The surface covered by this nanobody is made of parts of two helices, the loops nearby and an extended strand near the end of the target chain. It belongs to a helix-turn-helix (HTH) domain-containing protein from a Planctomycetaceae bacterium, and the sequence shown may be just one domain of that protein. Every structure and every verdict on binding here is computed, not measured.

Target sequence: MRYEQSLAIAKRHSRLVALIRSGKYSSPSLAEALEVSEQTIYRDIEFLKAQGLRIGSVRRAKGWAYQLLNESSRVLSQKRSSPQ

Starting nanobody: DVQLVESGGGLVNPGGSLRLSCAASGRPISTLSMGWFRQAPGKEREFVVAISYDGDTYDAVSLEGRFTISRDNAKNTVYLQINSLRPEDTAVYYCASLVILPLPDGGLRLYVNYWGQGTLVTVSS

A model of the two together, with the target as the first chain:
Amino acid sequence: MRYEQSLAIAKRHSRLVALIRSGKYSSPSLAEALEVSEQTIYRDIEFLKAQGLRIGSVRRAKGWAYQLLNESSRVLSQKRSSPQ
Amino acid sequence: DVQLVESGGGLVNPGGSLRLSCAASGRPISTLSMGWFRQAPGKEREFVVAISYDGDTYDAVSLEGRFTISRDNAKNTVYLQINSLRPEDTAVYYCASLVILPLPDGGLRLYVNYWGQGTLVTVSS
Repeated sequence: MRYEQSLAIAKRHSRLVALIRSGKYSSPSLAEALEVSEQTIYRDIEFLKAQGLRIGSVRRAKGWAYQLLNESSRVLSQKRSSPQ
Repeated sequence: DVQLVESGGGLVNPGGSLRLSCAASGRPISTLSMGWFRQAPGKEREFVVAISYDGDTYDAVSLEGRFTISRDNAKNTVYLQINSLRPEDTAVYYCASLVILPLPDGGLRLYVNYWGQGTLVTVSS
């Protein structure tokens, strides 16, 4: 149960960050796209910022949207669970 | 702000082992995901191994499990154990704090927040 909940949260965070990277989303539209509450979006963003994501805002015609300020890289890896 | 200082690099013989240390300050490493990267001369910096804040570890498939990350939360220090050293492991090794986002295809997307200054490992030929 804990593992499955943690995996579901990790998948939501990955999807959330992909949407933020597009530069087109605010809290309501992220909540709609991910089918969660805006409070969940706010909590996720605060957690991701605490982890080191640099999430800012960009001005758009219809208001503000999130933008991602970090550079990213994509790597091939294998997971190894560790008690540490 | 997080500061990262690597140590433990040096000249080693092929087949040997080496443990690198990364002392962190500014935040407890128990709240961070941490990783090791390396850059060989003339090559791009490449991912080696990482540990997520919740303890899961990830290693680069190409490195065949010769690299192990661990941490000591009480000392606020992350370690890289390198075994069966080869001349191609010669590189500057960098500690980093990062965000680890698993991808559906089994890979990772990594966002590095802070880098250390690096420590040189030279494996004699």

Residues are numbered sequentially along each chain, not by an antibody scheme. In the starting model, the binder's CDR3 loop runs beside target S73 to V75 and reaches across to the helix carrying H13, S14 and V17. CDR2 follows the target from Q78 to R80, while CDR1 meets target A50 and Q51. All changes are made in the binder, and each variant is built from, and compared with, the best design so far.

The first variant changes D to P at position 105 in CDR3, where the aspartate forms a salt bridge with target R74. The calculation shows no clear preference between the two. Proline makes no lasting contact with the target, which suggests that this charge pair adds little. The starting design is retained.

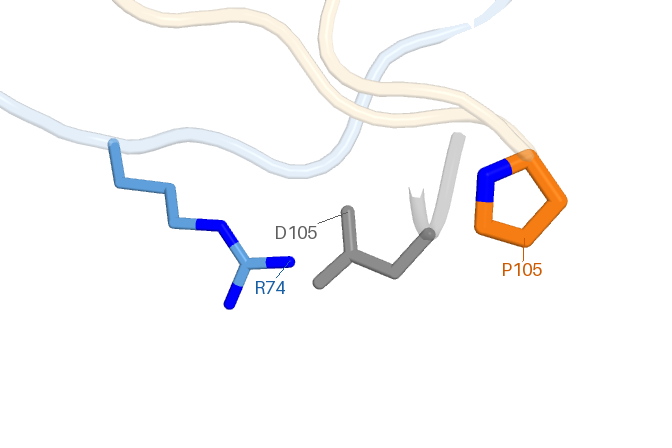
D to P at position 105 near target R74, with the old side chain in gray, the new one in orange and target residues in blue. Each close-up shows one of several predicted models, with close polar atoms joined by dashes; the text counts only contacts that most of the models share.

Next comes L to N at position 108 in CDR3. The leucine lies against target V75 and S77, and its backbone hydrogen-bonds to that of V75. This change is predicted to improve binding. Asparagine keeps the backbone pairing and adds a hydrogen bond to S77. Elsewhere, binder V61 gains a backbone bond to target L76 and binder V112 gains bonds to N70 and E71, while binder T31 and Y53 lose contacts with target Q51 and F47, respectively. The benefit may come from closer pairing along the strand as much as from the amide itself. This variant becomes the best design so far.

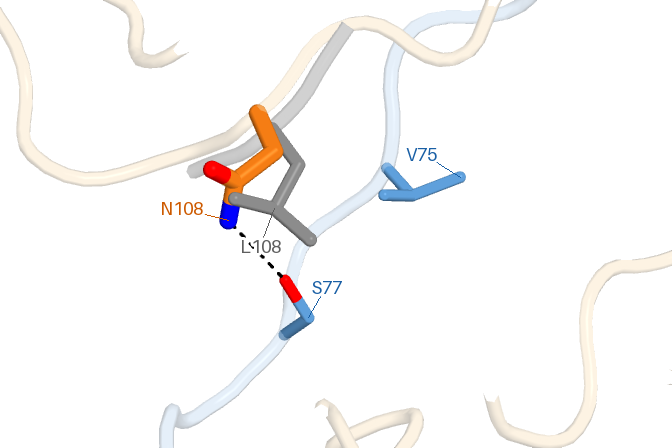
L to N at position 108, with target V75 and S77.

Another variant combines T to H at position 57, L to E at position 101 and G to Y at position 107. T57, in CDR2, pairs with the backbone of target R80. In CDR3, L101 rests on target S14 and V17, and G107 only grazes V75. The combination is disfavored by the calculation. H57 keeps the backbone bond, E101 forms a salt bridge with target R21, and Y107 lies across R74, V75 and L76. However, binder P102 loses its bond to S14, and V112 its bonds to N70 and E71. The new contacts may come at the price of displacing the loop, though no single change can be blamed. The variant is discarded.

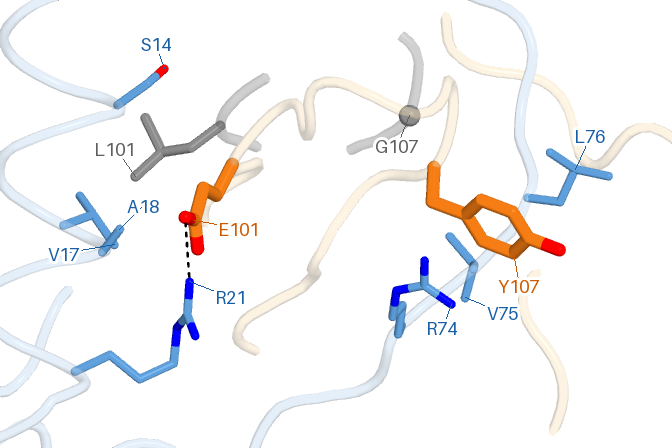
L to E at position 101 and G to Y at position 107, with target S14, V17, R21 and R74 to L76.

Now D to N at position 59 joins P to I at position 102 and N to L at position 113. D59 has a backbone bond to target Q78 and a salt bridge with R80. The backbone of P102 bonds to target S14, and N113 touches G52 and hydrogen-bonds to R54. The predicted effect is strongly negative, and the variant is dropped. It yields no reliable model of the complex, so new contacts cannot be read. Losing a charge, a rigid proline or a polar partner for R54 could each contribute.

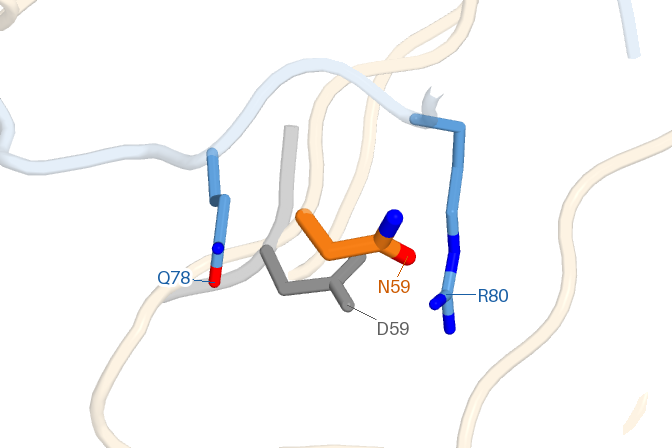
D to N at position 59, with target Q78 and R80.

In CDR2, D to S at position 56 replaces a residue that touches target K79 and S81 and forms a salt bridge with the lysine. Predicted binding is essentially unchanged. Serine still touches K79 without the charge pair, so that salt bridge appears dispensable, as exposed ones often are. The change is not adopted.

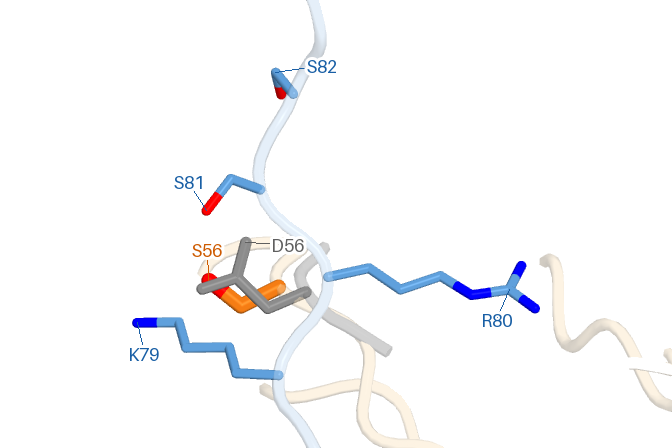
D to S at position 56, with target K79 to S82.

The following variant has Y to N at position 53, N to W at position 108 and N to W at position 113. Y53, in CDR2, just brushes target Q51. N108 bonds to V75 and S77, and N113 to R54. Together the changes are predicted to destabilize the complex severely, and they are rejected. The binder cannot be placed with confidence. Two bulky indoles replacing small hydrogen-bonding groups might crowd the interface, but their effects cannot be separated from the loss of the tyrosine.

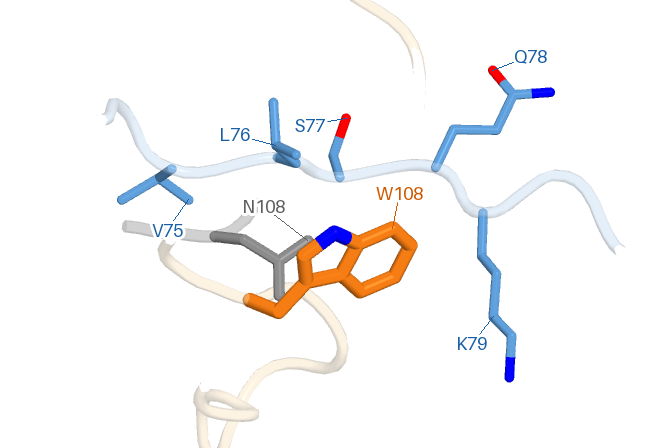
N to W at position 108, with target V75 to K79.

R to E at position 109 reverses a charge in CDR3. The arginine lies against target R21, S72 and R74, with its positive charge close to that of R21. The calculation disfavors the reversal. Glutamate does form a salt bridge with R21, but it gives up the arginine's close packing against those three residues. The fit of the longer side chain seems to matter more than matching charges, and R109 stays.

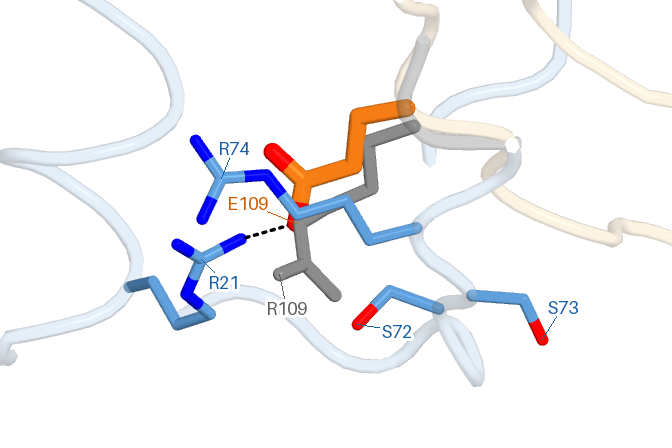
R to E at position 109, with target R21 and S72 to R74.

Its neighbor is altered by L to F at position 110. This leucine pairs with the backbone of target S73 and rests its side chain on V75. The change is predicted to impair binding. Phenylalanine makes the same contacts, so they do not explain the result; a flat ring may simply fit less well against the valine. Leucine is kept.

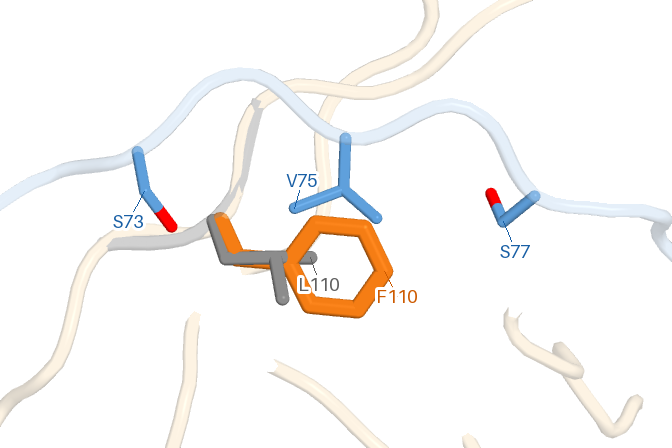
L to F at position 110, with target S73, V75 and S77.

G to L at position 55 adds a side chain to a CDR2 residue that has no persistent contact with the target. The predicted effect is neutral. Leucine also fails to engage the target, probably because this position lies outside the binding surface, and the glycine remains.

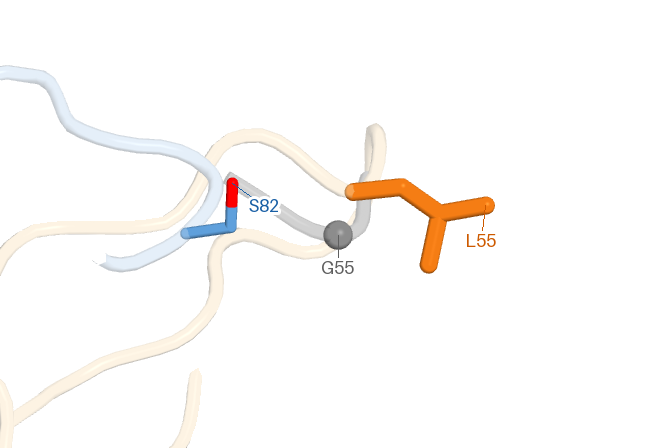
G to L at position 55, with target S82.

A further variant brings together D to Y at position 56, V to G at position 99 and L to F at position 103. D56 is the partner of target K79. In CDR3, V99 nestles against target Q51, G52 and L53, and L103 leans on R74. This set is strongly disfavored by the calculation and is abandoned. No dependable bound structure emerges. Removing the valine could leave a gap and loosen the loop, although either new aromatic ring might also be responsible.

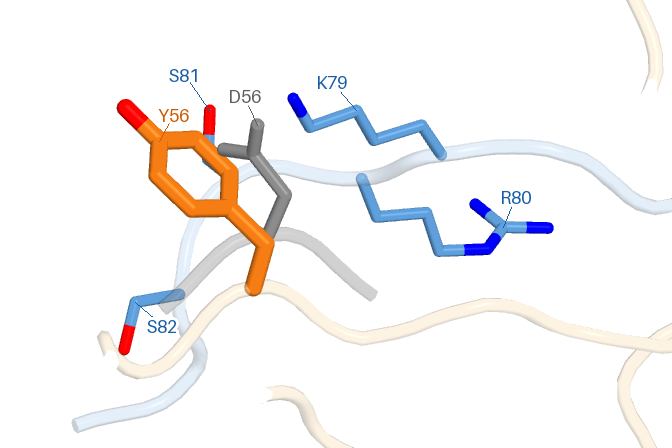
D to Y at position 56, with target K79 to S82.

D to I at position 56 is then combined with N to Y at position 108 and N to D at position 113. The old residues supply the salt bridge to target K79, the bonds to V75 and S77, and the bonds to R54, respectively. The variant is predicted to stabilize the complex. I56 lies against K79, while Y108 keeps the backbone pairing with V75 and covers S77. D113 retains the contact with G52 and the backbone bond to R54, and now forms a salt bridge with that arginine. Binder D59 also gains a backbone bond to target S77, while V61 loses its bond to L76. Both the new charge pair and the tyrosine's packing are plausible contributors, but neither is tested alone. All three changes are carried forward in the best design so far.

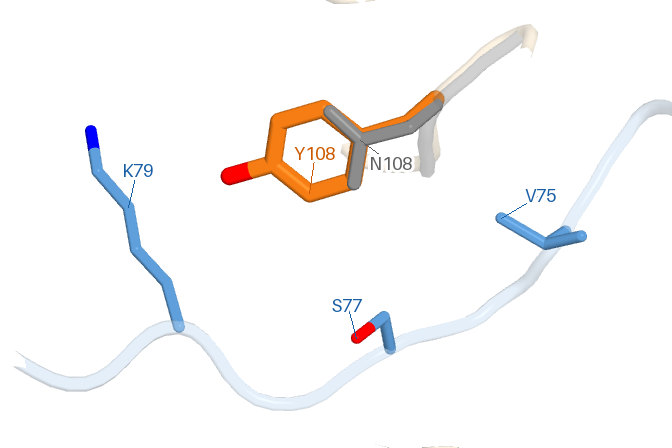
N to Y at position 108, with target V75, S77 and K79.

With V to Y at position 112, the change falls on a CDR3 residue that holds target N70 and E71 through its backbone. Here the predicted effect is positive. Tyrosine preserves those bonds, spreads over E71, S72 and S73, and hydrogen-bonds to S73. Binder R109 gains contacts with S72 and S73, although binder W115 loses its hold on E71. A large ring with a polar tip probably suits this hydrophilic stretch because it can cover the surface and bond to it at once. Y112 joins the best design so far.

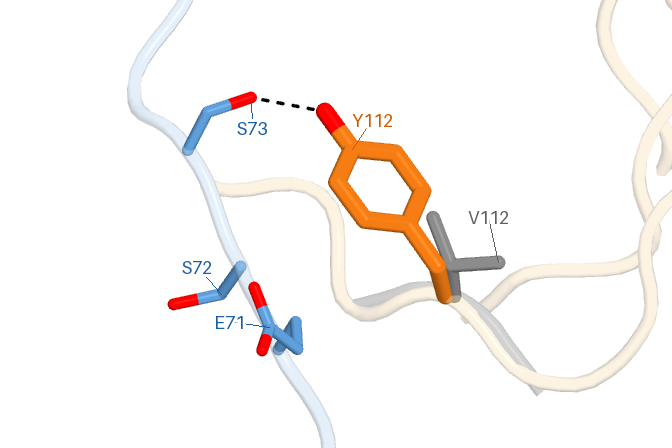
V to Y at position 112, with target E71, S72 and S73.

The next variant carries G to M at position 55, P to V at position 102 and G to D at position 107. The glycines make only glancing contact, G55 with target P83 and G107 with R74 and V75. P102 sits against A10 and bonds to S14. The changes are predicted to impair binding greatly and are not kept. The calculation settles on no trustworthy arrangement of the two proteins. Since position 55 tolerates leucine, suspicion falls more on the proline and glycine in CDR3, which may set the loop's shape.

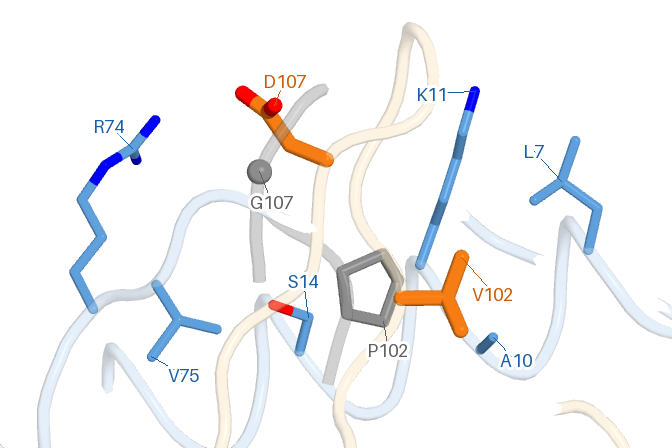
P to V at position 102 and G to D at position 107, overlaid on the earlier design's pose, with target A10, S14, R74 and V75.

L to D at position 103 introduces a negative charge where leucine leans on target R74. The calculation rates the two about equally. Aspartate still touches R74 but forms no salt bridge with it. The backbones of binder D105 and G106 gain bonds to that arginine, while the D105 salt bridge disappears. The loop seems able to trade one set of contacts for another here, and L103 is retained.

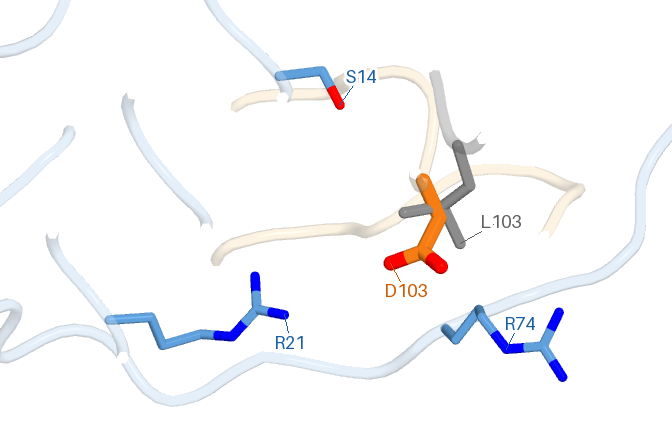
L to D at position 103, with target S14, R21 and R74.

Y to S at position 111 shortens a CDR3 side chain surrounded by target V17, R21, L53, L68, N70 and S72. A large destabilization of the complex is predicted, and no credible binding pose is found. Because the change is made alone, it points to Y111 as an anchor: serine is presumably too small to fill the partly hydrophobic site where helix, loop and strand meet. The tyrosine stays.

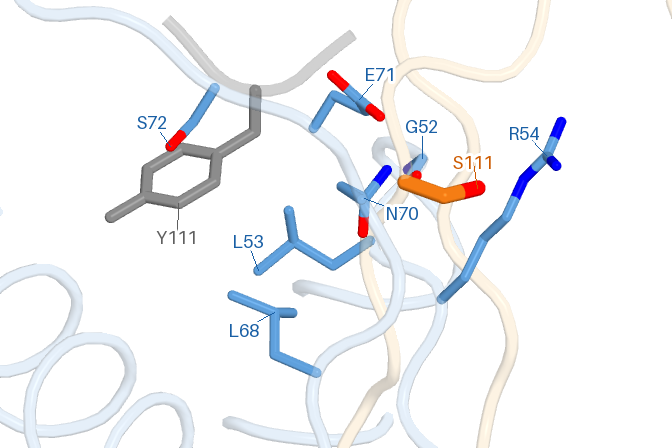
Y to S at position 111, overlaid on the earlier design's pose, with target L53, L68, N70 and S72.

Another combination is D to L at position 59, L to S at position 110 and Y to G at position 114. D59 bonds to target S77 and Q78 through its backbone and forms a salt bridge with R80. L110 pairs with S73 and covers V75, and Y114 lightly touches R54. The calculation strongly disfavors this variant, which is set aside. L59 keeps only the bond to S77, and G114 has no stable contact. S110 keeps the backbone pairing and adds a bond to the backbone of S73, but no longer covers V75. The lost charge pair and hydrophobic contact are likely costs, in unknown proportions.

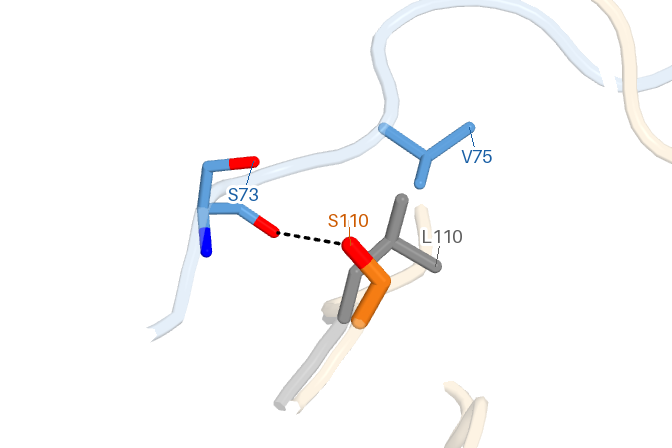
L to S at position 110, with target S73 and V75.

Within CDR3, Y to H at position 108 accompanies L to W at position 110 and Y to W at position 111. Y108 and L110 pair with the target strand and cover S77 and V75, while Y111 occupies the site by V17, L53 and L68. The predicted effect on binding is heavily negative, so these changes are discarded. The bound arrangement is too uncertain to interpret. Adjacent tryptophans may be too bulky, consistent with the result for phenylalanine at position 110, but the histidine cannot be excluded as a cause.

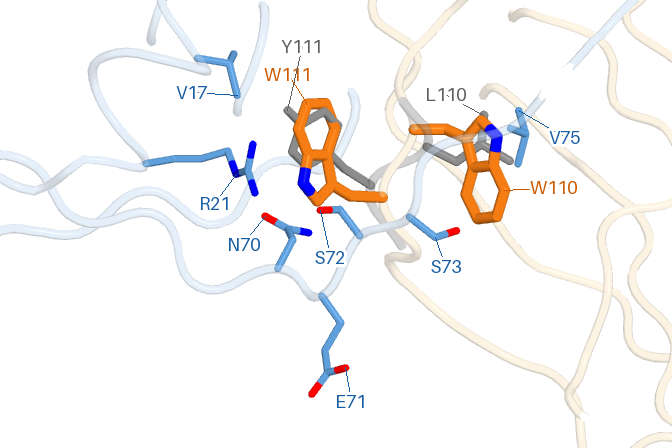
L to W at position 110 and Y to W at position 111, overlaid on the earlier design's pose, with target V17, R21, N70 to S73 and V75.

T to G at position 57 removes the side chain of a CDR2 residue whose backbone pairs with target R80. This is predicted to impair binding sharply. Glycine pairs with S81 instead, and binder D113 loses its backbone bond to R54. Threonine favors an extended backbone, and histidine here also keeps the R80 pairing, so the flexibility of glycine may let the alignment slip. T57 is retained.

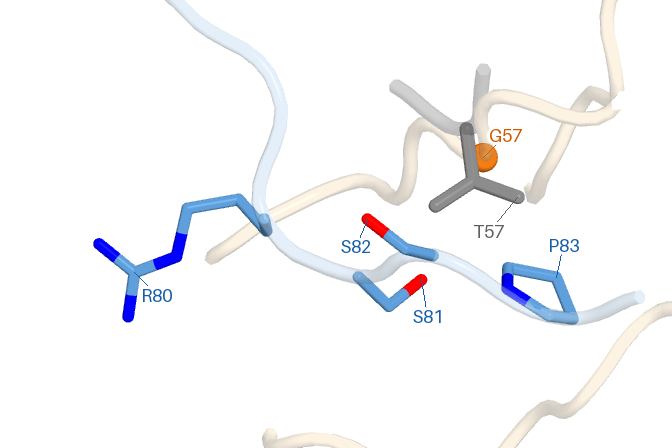
T to G at position 57, with target R80 to P83.

The best design overall differs from the start by D to I at position 56, L to Y at position 108, V to Y at position 112 and N to D at position 113. It is predicted to bind far better than the starting nanobody, and its interface is modelled with confidence.

Final nanobody: DVQLVESGGGLVNPGGSLRLSCAASGRPISTLSMGWFRQAPGKEREFVVAISYDGITYDAVSLEGRFTISRDNAKNTVYLQINSLRPEDTAVYYCASLVILPLPDGGYRLYYDYWGQGTLVTVSS

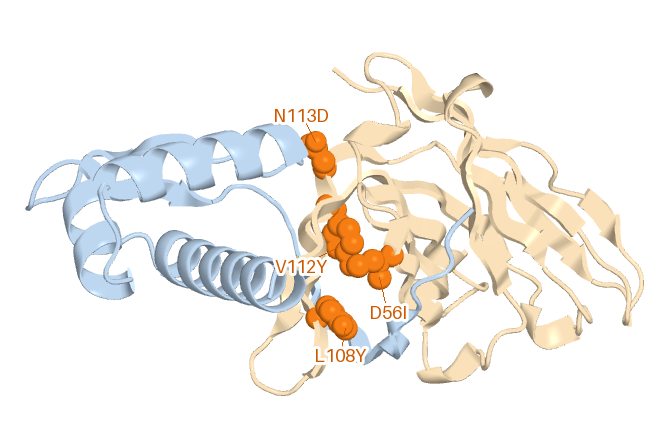
The whole final complex, with the target in pale blue, the binder in pale orange and the side chains that differ from the start as orange spheres.

Against this target, the predictions favor a binder that follows the stretch from N70 to R80 with backbone hydrogen bonds, supplied by positions 108, 110 and 112 in CDR3 and 57 and 59 in CDR2. Among side chains, single changes support a tyrosine at 111 to fill the site by target V17, L53 and L68, and another at 112 to cover E71 to S73. They also support leucine at 110 against V75, arginine at 109 along R21 and S72, and threonine over glycine at 57. Asparagine is favored over leucine at 108. Tyrosine there, aspartates at 59 and 113 facing target R80 and R54, valine at 99, leucine at 101 and proline at 102 are supported only by variants with several changes.

The substitutions tried singly at positions 55, 56, 103 and 105 make little predicted difference, and a salt bridge is no guarantee of a gain on this arginine-rich surface. The calculations argue against shrinking Y111, enlarging L110, placing glycine at 57, or giving up the packing of R109 for the sake of an opposite charge.